# Changes to a nanobody against a clostridial MntA antitoxin

The target is the MntA family adenylyltransferase antitoxin of a type VII toxin-antitoxin system from Clostridia.

Target sequence: YMMNNTEIIKVIHDIFTRDDIDACYIFGSFLTSRFTEQSDIDIAIVGNIELEDRLYIEGILEEKLNRSIDLVNIEELPKNIQLQIVSRNKKIIFKENENTDRYLYELDTWYKEDYPFWLKLQREMGYEVQ

Starting nanobody, numbered sequentially rather than by an antibody scheme: QVQLVESGGGLVQPGGSLRLSCAASGFNFRYYNMNWVRQPPGKGLEWVSDINRFDDSTTYVDSVEGRFTIIRDNDKKMVYLQMTSLKTEDTAVYYCAKDVLTGGDYFLRHEGQGTQVTVSS

Here is the predicted structure of the unmutated complex.
């Protein structure tokens, strides 16, 4: 009834093996000790997929995996969250092409130039950050 | 094509030191977090350490923390594992790996042949 994590990775890999997806990360509790039968699966992509197509893919994945799927275009997230996803999670799909080169360059630049100021601002506002 | 070539293993006494090397080619090395994994005799693969591509921050399995240091050199496309205070339980084949899950294996993988480390009296 419940798929193991290897089966889950294979389903996601197969669905995201397409020309308009350049990278795919699974993040959140997946591959941690907190991941359960009731856990959502969070997926972040680099690619040129419109919202309607993302919702359709979510529906297919929810049916195949029998659990909630949260699929996002990674660039829609706050930069600190993008950094956490890219730095802490293994790549399910990663194509070395113009799109991923640009994406990683932009994220590296934000980390080098903006992240120190972003951190200082968060601490001054009383937020805990890593 | 992707290649990871490990070297620097050998026979050492308990308490000794070794530095393992991993030469990477066939991919953009700076795009990936890099890992060391090991396979003790008759056992499965065990994750040892990783190093983050963004800030070179490092993590270690508890049993080696304080004794092993992972280092990367993006210019030379090298990963190193500096091992000190070696114990007999560190005996294993050591592999380096990049942070891509291929073929549905979500725990551990390796691409090279590895390098043997043997710690014995």
């Amino acid at each position: 009834y419940m798929m193991n994590n290897t089966e889950i990775i294979k389903v996601i890999h197969d669905i995201f093996t397409r020309d308009d997806i350049d990278a795919c990360y699974i993040f959140g509790s997946f591959l941690t000790s907190r991941f359960t039968e009731q856990s959502d699966i969070d997926i972040a992509i680099v690619g040129n997929i419109e919202l309607e197509d993302r919702l359709y893919i979510e529906g297919i994945l929810e049916e195949k995996l029998n659990r909630s799927i949260d699929l996002v275009n990674i660039e829609e997230l706050p930069k600190n969250i993008q950094l956490q996803i890219v730095s802490r999670n293994k790549k399910i799909i990663f194509k070395e092409n113009e799109n991923t080169d640009r994406y990683l360059y932009e994220l590296d630049t934000w980390y080098k130039e903006d992240y120190p100021f972003w951190l200082k601002l968060q601490r001054e506002m009383g937020y805990e950050v890593q | 094509q992707v290649q990871l070539v490990e070297s620097g293993g050998g026979l050492v006494q308990p308490g000794g030191s070794l530095r393992l090397s991993c030469a990477a080619s066939g991919f953009n090395f700076r795009y990936y977090n890099m890992n060391w994994v090991r396979q003790p005799p008759g056992k499965g693969l065990e994750w040892v350490s990783d190093i983050n591509r963004f800030d070179d921050s490092t993590t270690y399995v508890d049993s080696v923390e304080g004794r092993f240091t992972i280092i990367r050199d993006n210019d030379k496309k090298m990963v190193y594992l500096q091992m000190t205070s070696l114990k007999t339980e560190d005996t294993a084949v050591y592999y380096c790996a990049k942070d891509v899950l291929t073929g549905g294996d979500y725990f551990l993988r390796h691409e090279g042949q590895g390098t043997q480390v043997t710690v014995s009296s």

All structures and binding outcomes here are computed predictions, not laboratory measurements.

1. The binder takes Arg53Gln, Leu101Asn, Gly104Ser and Asp105Gly. Arg53 lies against target Leu104 and pairs with target Asp108, while Leu101 touches target Lys90 and Ile92 and bonds backbone to backbone with Lys91 between them. The other two make little or no contact. Against the target, this form is predicted to perform far worse than the start. Gln53 and Asn101 only graze the surface, so the likely cost is contacts given up without replacement.

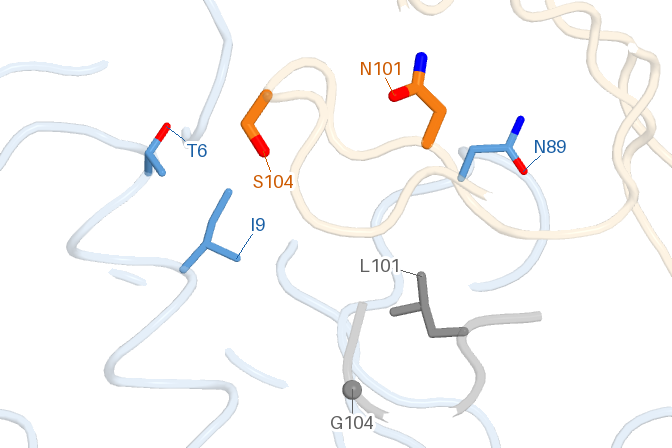
Leu101Asn and Gly104Ser near target Thr6, Ile9 and Asn89, with old side chains gray, new ones orange and target residues blue. In every panel, a dashed line is a polar contact in that particular model; the text follows the consensus of the predictions, so the two can differ.

2. Tyr106Arg replaces a binder ring that rests on target Asn5, Thr6, Ile9 and Leu31 and hydrogen-bonds to that asparagine. The prediction is a much poorer binder than the start. It has no reliable pose, but a flexible, charged side chain plausibly suits this partly apolar patch less well than a ring.

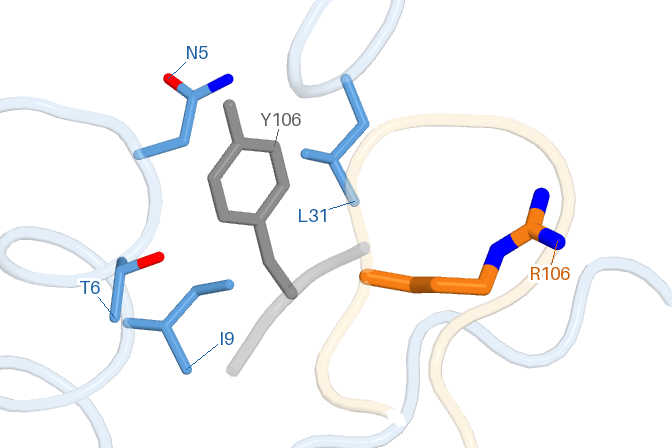
Tyr106Arg beside target Asn5, Thr6, Ile9 and Leu31.

3. Asn52Ser, Arg53Leu and Leu101Val come together. Binder Asn52 bonds to the backbone of target Ser87, Arg53 holds target Leu104 and Asp108, and Leu101 lies along target Lys90 to Ile92. The mutant's predicted binding is enhanced, and it becomes the working design. In a shifted pose, Ser52 keeps the bond, Leu53 settles on target Val86 and Ser87, and Val101 on target Ile92. Apolar packing may make up for the lost salt bridge, though no single change can be credited.

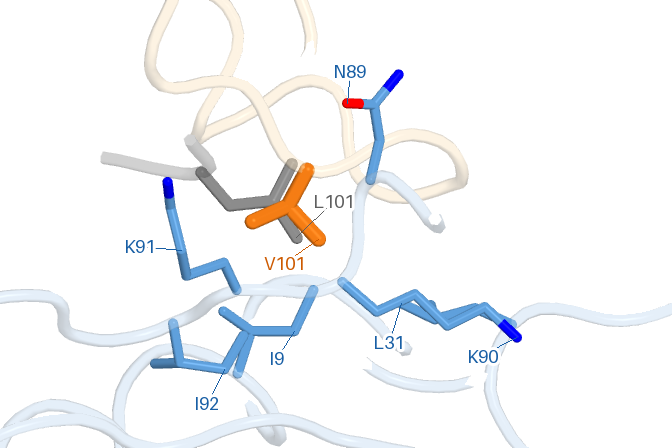
Leu101Val beside target Asn89, Lys90, Lys91 and Ile92.

4. Next are Tyr32Lys, Asn33Leu, Asp55Glu and Val101Tyr. Binder Tyr32 contacts target Phe94 and Glu96, Asn33 bonds to the target backbone at Ser87 and Arg88, and Asp55 and Val101 touch target Tyr111 and Ile92, respectively. The variant is expected to bind far less strongly than the working design. It cannot be placed with confidence; lost hydrogen bonds and crowding at binder position 101 are both possible causes.

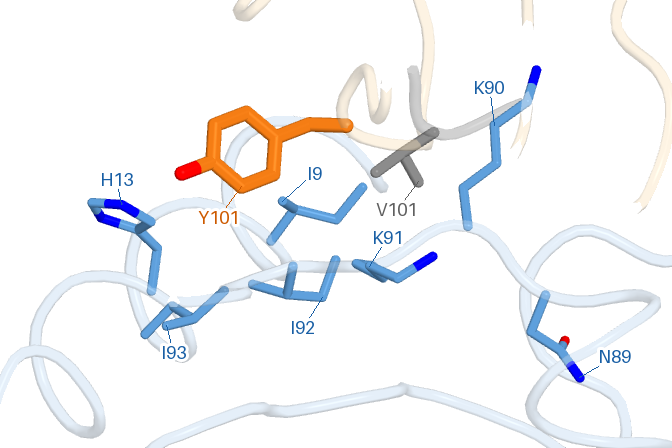
Val101Tyr near target Ile9, His13, Lys91, Ile92 and Ile93.

5. The changes are Tyr31Leu, Thr102Tyr and Arg109Lys. Binder Tyr31 touches target Leu104, Thr102 pairs its backbone with target Asn89, and Arg109 has no lasting contact. The set is predicted to weaken binding. Yet Leu31 reaches target Leu104, Tyr105 and Asp108, and Tyr102 covers target Ile9, Leu31 and Lys90. The pose moves and hydrogen bonds to target Glu96 and Asn89 go, which may outweigh the new packing.

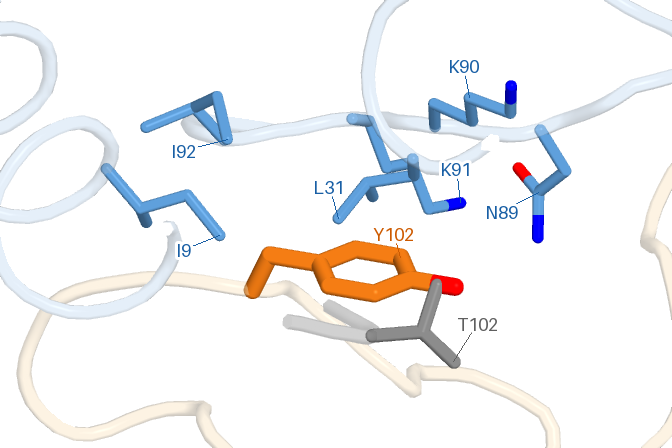
Thr102Tyr among target Ile9, Leu31, Asn89, Lys90 and Lys91.

6. This trial combines Asp55Trp, Asp99Glu, Thr102Ser and Gly104Val. In order, the old residues touch target Tyr111, Lys91, Asn89 and, faintly, Leu31. Modelled binding under these changes is severely impaired. Trp55 lies on target Leu83 and Gln84 and Glu99 keeps the salt bridge to target Lys91, but Ser102 lacks the backbone bond to target Asn89. The binder shifts and sheds other hydrogen bonds, probably adding to the cost.

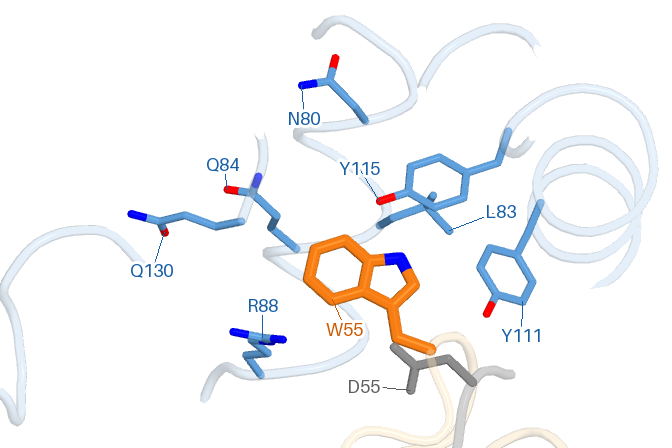
Asp55Trp near target Leu83, Gln84 and Tyr111.

7. The binder takes Phe27Ile, Asn28Pro, Asp55Asn and Asp99Ser. Phe27 grazes target Glu96, to which the Asn28 backbone bonds; Asp55 touches target Tyr111, and Asp99 pairs with target Lys91. This form is computed to perform far worse than the working design. No dependable pose emerges, but proline has no backbone NH to donate and serine cannot form a salt bridge, so both links are probably lost.

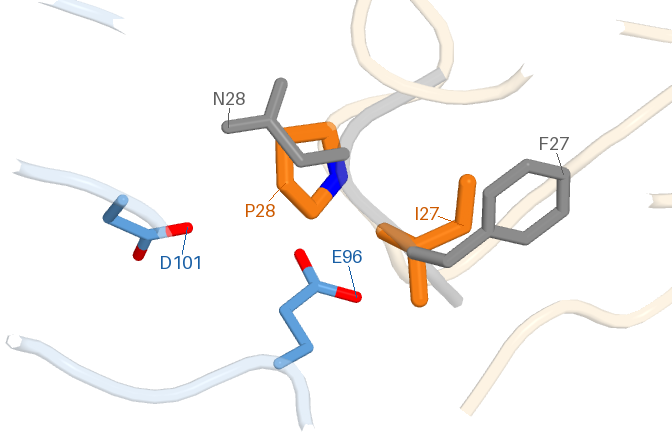
Asn28Pro and Phe27Ile near target Glu96 and Asp101.

8. Val100Lys alone replaces a binder valine resting on target Asn89. The model makes it a poorer binder than the working design. Lysine still lies on that asparagine, but contacts elsewhere with target Ser87 and Glu96 disappear. In this pose, fitting the longer side chain may disturb the rest of the interface.

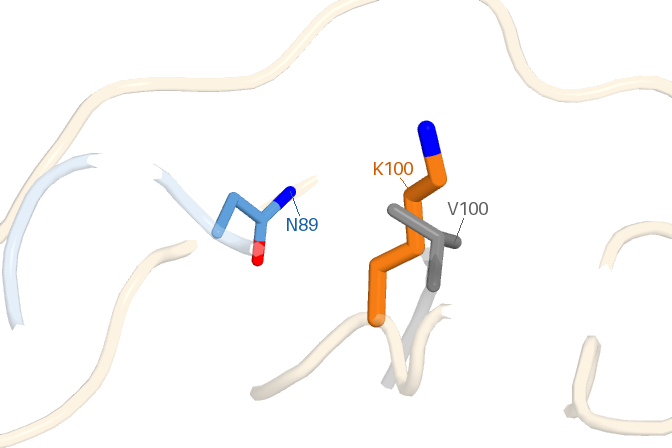
Val100Lys beside target Asn89.

9. Tyr31Leu and Thr102Tyr return, with Asn33Ala and Leu108Ile. Binder Tyr31 touches target Leu104, Thr102 holds target Asn89, and Asn33 bonds to target Ser87 and Arg88; Leu108 has no stable partner. Predicted binding is enhanced, and this mutant becomes the working design. The pose shifts, putting Leu31 on target Leu104 and Asp108, and Ala33 on target Asn89. Tyr102 covers target Ile9, Leu31 and Lys90 and pairs its backbone with target Lys91. Since neither binder position 108 nor 109 holds the target, the small Ala33 is the likeliest difference from trial 5, though it is never tested alone.

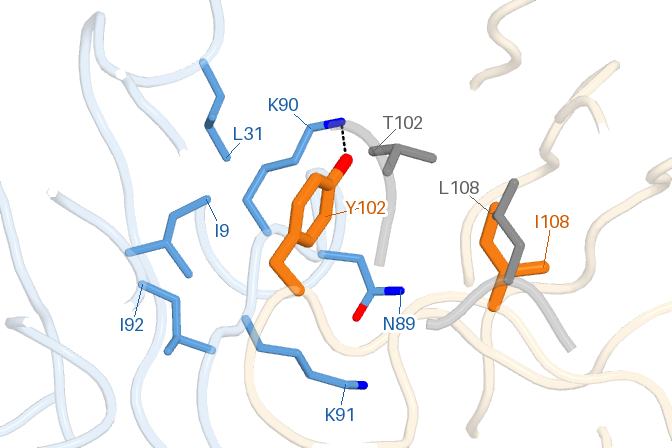
Thr102Tyr and Leu108Ile, with target Ile9, Leu31, Lys90 and Lys91.

10. Next come Leu31Ser, Ser52Tyr, Asp55Ile and Gly103Val. Binder Leu31 sits on target Leu104 and Asp108, Ser52 and Gly103 bond to the target backbone at Ser87 and Ile92, respectively, and Asp55 is peripheral. The variant is expected to bind much less strongly. Its placement is uncertain, but bulky residues may not fit where two small ones approach the target backbone.

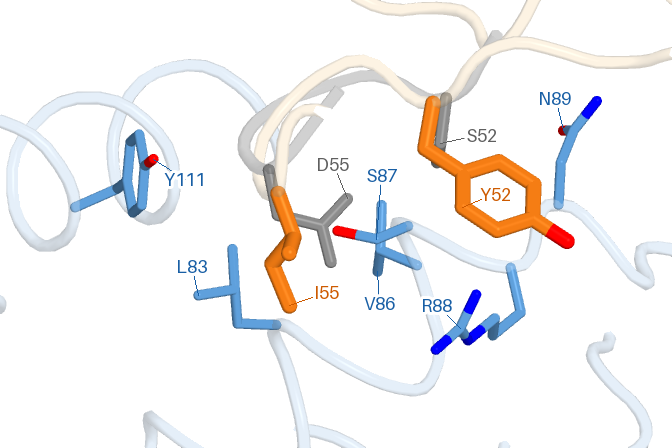
Ser52Tyr and Asp55Ile near target Leu83, Ser87, Asn89 and Tyr111.

11. The changes are Tyr32His, Leu53Gln and Phe54Ile. Binder Tyr32 contacts target Phe94 and Glu96, Leu53 lies on target Val86 and Asn89, and Phe54 nestles among target Leu83, Val86, Leu107, Asp108 and Tyr111. Together they are predicted to weaken binding greatly. His32 loses steady contact, Gln53 only brushes the surface, and Ile54 no longer reaches target Leu107 or Asp108. Thinner packing at all three sites is the likely reason.

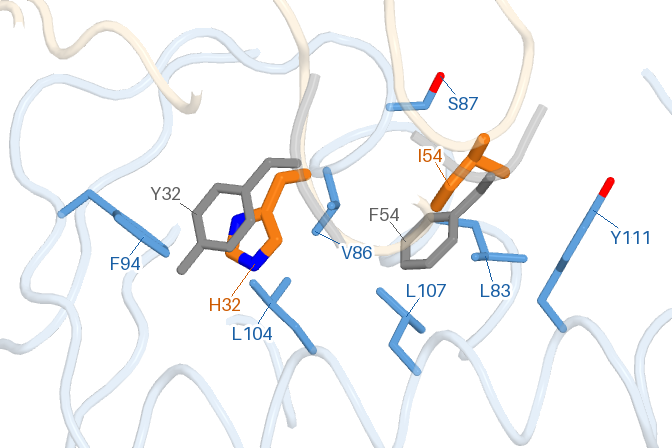
Phe54Ile and Tyr32His, with target Leu83, Val86, Phe94, Leu107 and Tyr111.

12. This trial makes Arg30Thr, Tyr32Asp and Phe54Trp. Binder Arg30 pairs with target Asp108 near Lys112, Tyr32 covers target Phe94 and Glu96, and Phe54 sits between the target's helices. Computed binding is severely impaired. Trp54 retains the ring's packing partners and Asp32 finds target Lys91, but Thr30 holds nothing, and the shifted pose breaks binder Ser52's hydrogen bond. The local gains apparently cannot repay these losses.

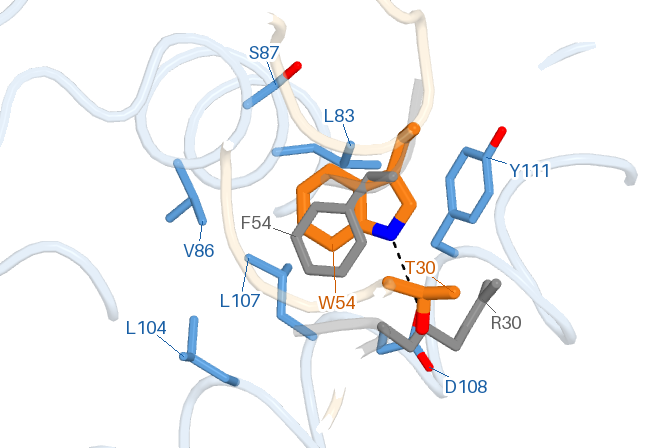
Phe54Trp and Arg30Thr, with target Leu83, Val86, Leu107, Asp108 and Tyr111.

13. Ser52Asn restores the binder's original residue where serine bonds to the backbone of target Ser87. This form is predicted to perform worse than the working design. Asparagine keeps the bond and adds packing there, while binder Tyr102 loses touch with target Ile9. The extra bulk may nudge the binder, but the local contacts do not explain the result.

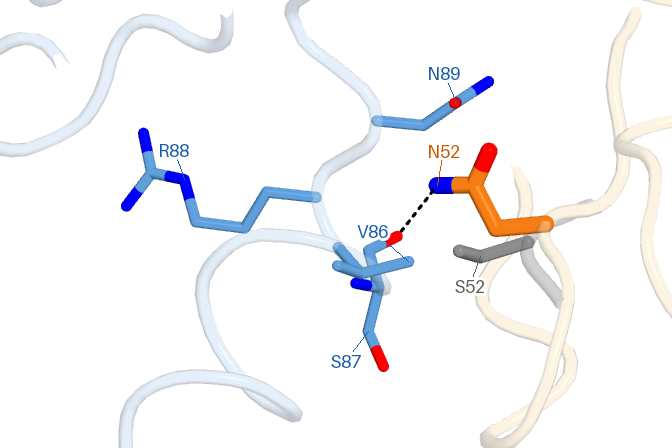
Ser52Asn beside target Val86, Ser87, Arg88 and Asn89.

14. Val100Lys is tried again, now with the binder's valine only skimming target Lys91. The prediction is a better binder, and it becomes the working design. Lys100 merely brushes target Asn89 and Lys91, and binder Tyr32 and Tyr102 each lose a hydrogen bond, so the contacts do not explain the gain. The position may have more room than in trial 8.

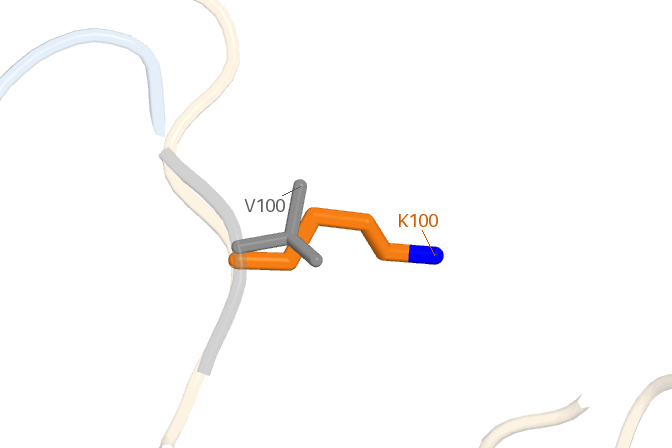
Val100Lys, with no target residue near enough to be drawn.

15. Leu31Tyr puts the binder's original ring back where leucine lies on target Leu104, Tyr105 and Asp108. The mutant's modelled binding is roughly preserved, and the working design keeps leucine. Tyrosine touches the same residues, suggesting that this helix face accepts either side chain.

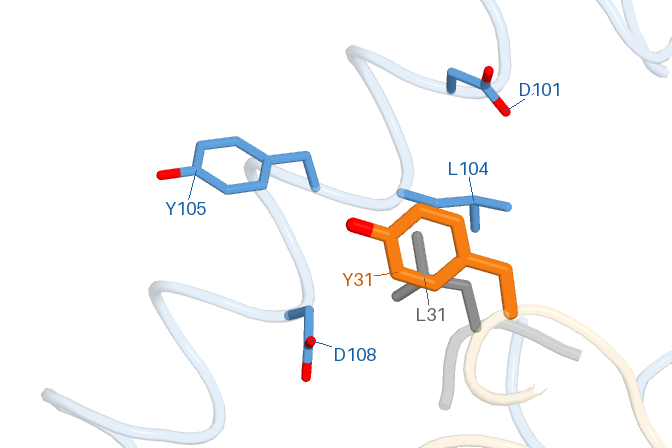
Leu31Tyr beside target Asp101, Leu104, Tyr105 and Asp108.

16. The binder takes Leu31Glu, Phe54Leu and Tyr102Lys. Leu31 and Phe54 both adjoin target Asp108 and its apolar neighbours, while Tyr102 spans target Ile9, Leu31 and Lys90 to Ile92. The variant is expected to bind far less strongly. There is no trustworthy pose, but it removes two rings and could put an acid beside target Asp108 and a lysine beside the target's lysines.

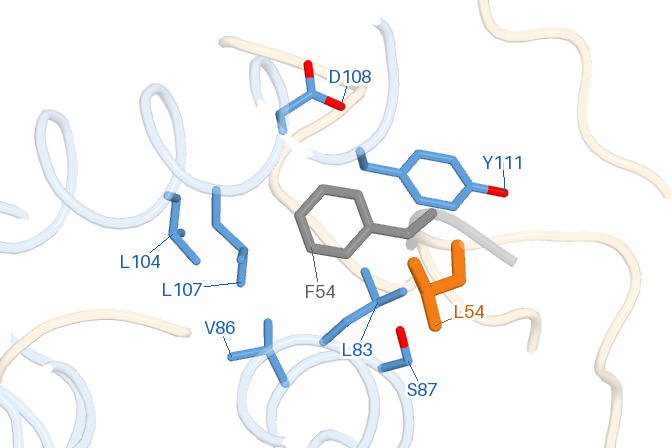
Phe54Leu among target Leu83, Val86, Leu107, Asp108 and Tyr111.

17. The changes are Arg30Phe, Lys98Asn, Lys100Glu and Gly104Arg. Binder Arg30 and Lys98 form salt bridges to target Asp108 and Glu96, respectively, Lys100 lies loosely by target Asn89 and Lys91, and the Gly104 backbone bonds to target His13. The set is predicted to weaken binding sharply. The geometry is unresolved, though removing both salt bridges is a plausible cause.

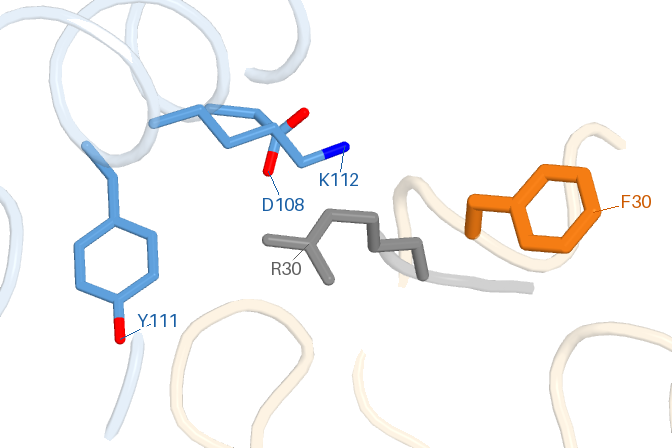
Arg30Phe near target Asp108, Tyr111 and Lys112.

18. Arg30Phe now joins Asp99Ile and Gly103Asn. Binder Arg30 pairs with target Asp108, Asp99 holds target Asn89 and Lys91, and Gly103 bonds backbone to backbone with target Ile92. Predicted binding is greatly impaired. No convincing pose results; lost charge pairs and a side chain in place of glycine could each contribute.

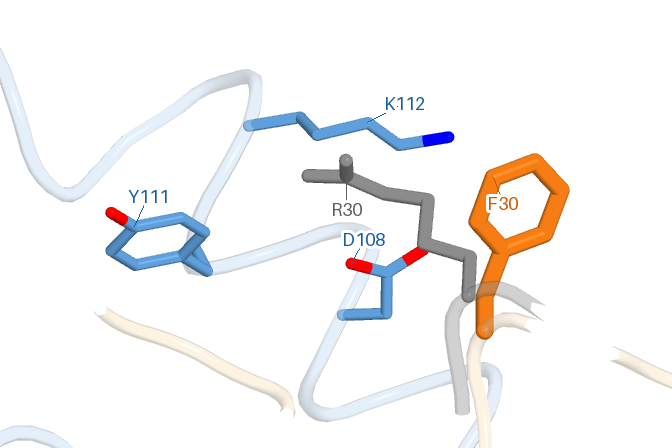
Arg30Phe overlaid on the working design's pose, with target Asp108, Tyr111 and Lys112.

The best design is that of trial 14, predicted to bind far better than the start. It carries Tyr31Leu, Asn33Ala, Asn52Ser, Arg53Leu, Val100Lys, Leu101Val, Thr102Tyr and Leu108Ile.

Final sequence: QVQLVESGGGLVQPGGSLRLSCAASGFNFRLYAMNWVRQPPGKGLEWVSDISLFDDSTTYVDSVEGRFTIIRDNDKKMVYLQMTSLKTEDTAVYYCAKDKVYGGDYFIRHEGQGTQVTVSS

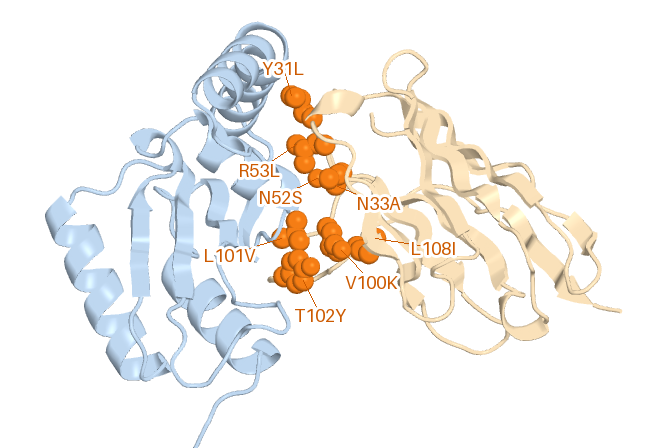
The whole final complex, target pale blue and binder pale orange, with side chains that differ from the start as orange spheres.

The predictions favor a binder that covers two largely apolar patches. On the target helices bearing Leu83, Val86, Leu104, Leu107 and Tyr111, they favor binder Phe54, supported by Leu53 and by leucine or tyrosine at 31. Around target Ile9, Leu31 and Lys90 to Ile93, they favor binder Val101 and Tyr102, followed by Gly103 and Gly104, whose backbones bond to the target. Binder Tyr32 adds a ring against target Phe94.

Around this packing, the favored design pairs binder Arg30, Lys98 and Asp99 with target Asp108, Glu96 and Lys91, respectively. Small residues are preferred at binder position 52 and probably 33, while Lys100 helps only in the later pose. Variants that strip the rings, break those salt bridges, put polar groups on the apolar patches or enlarge the glycines are predicted to fare badly, although most of that evidence comes from combined changes.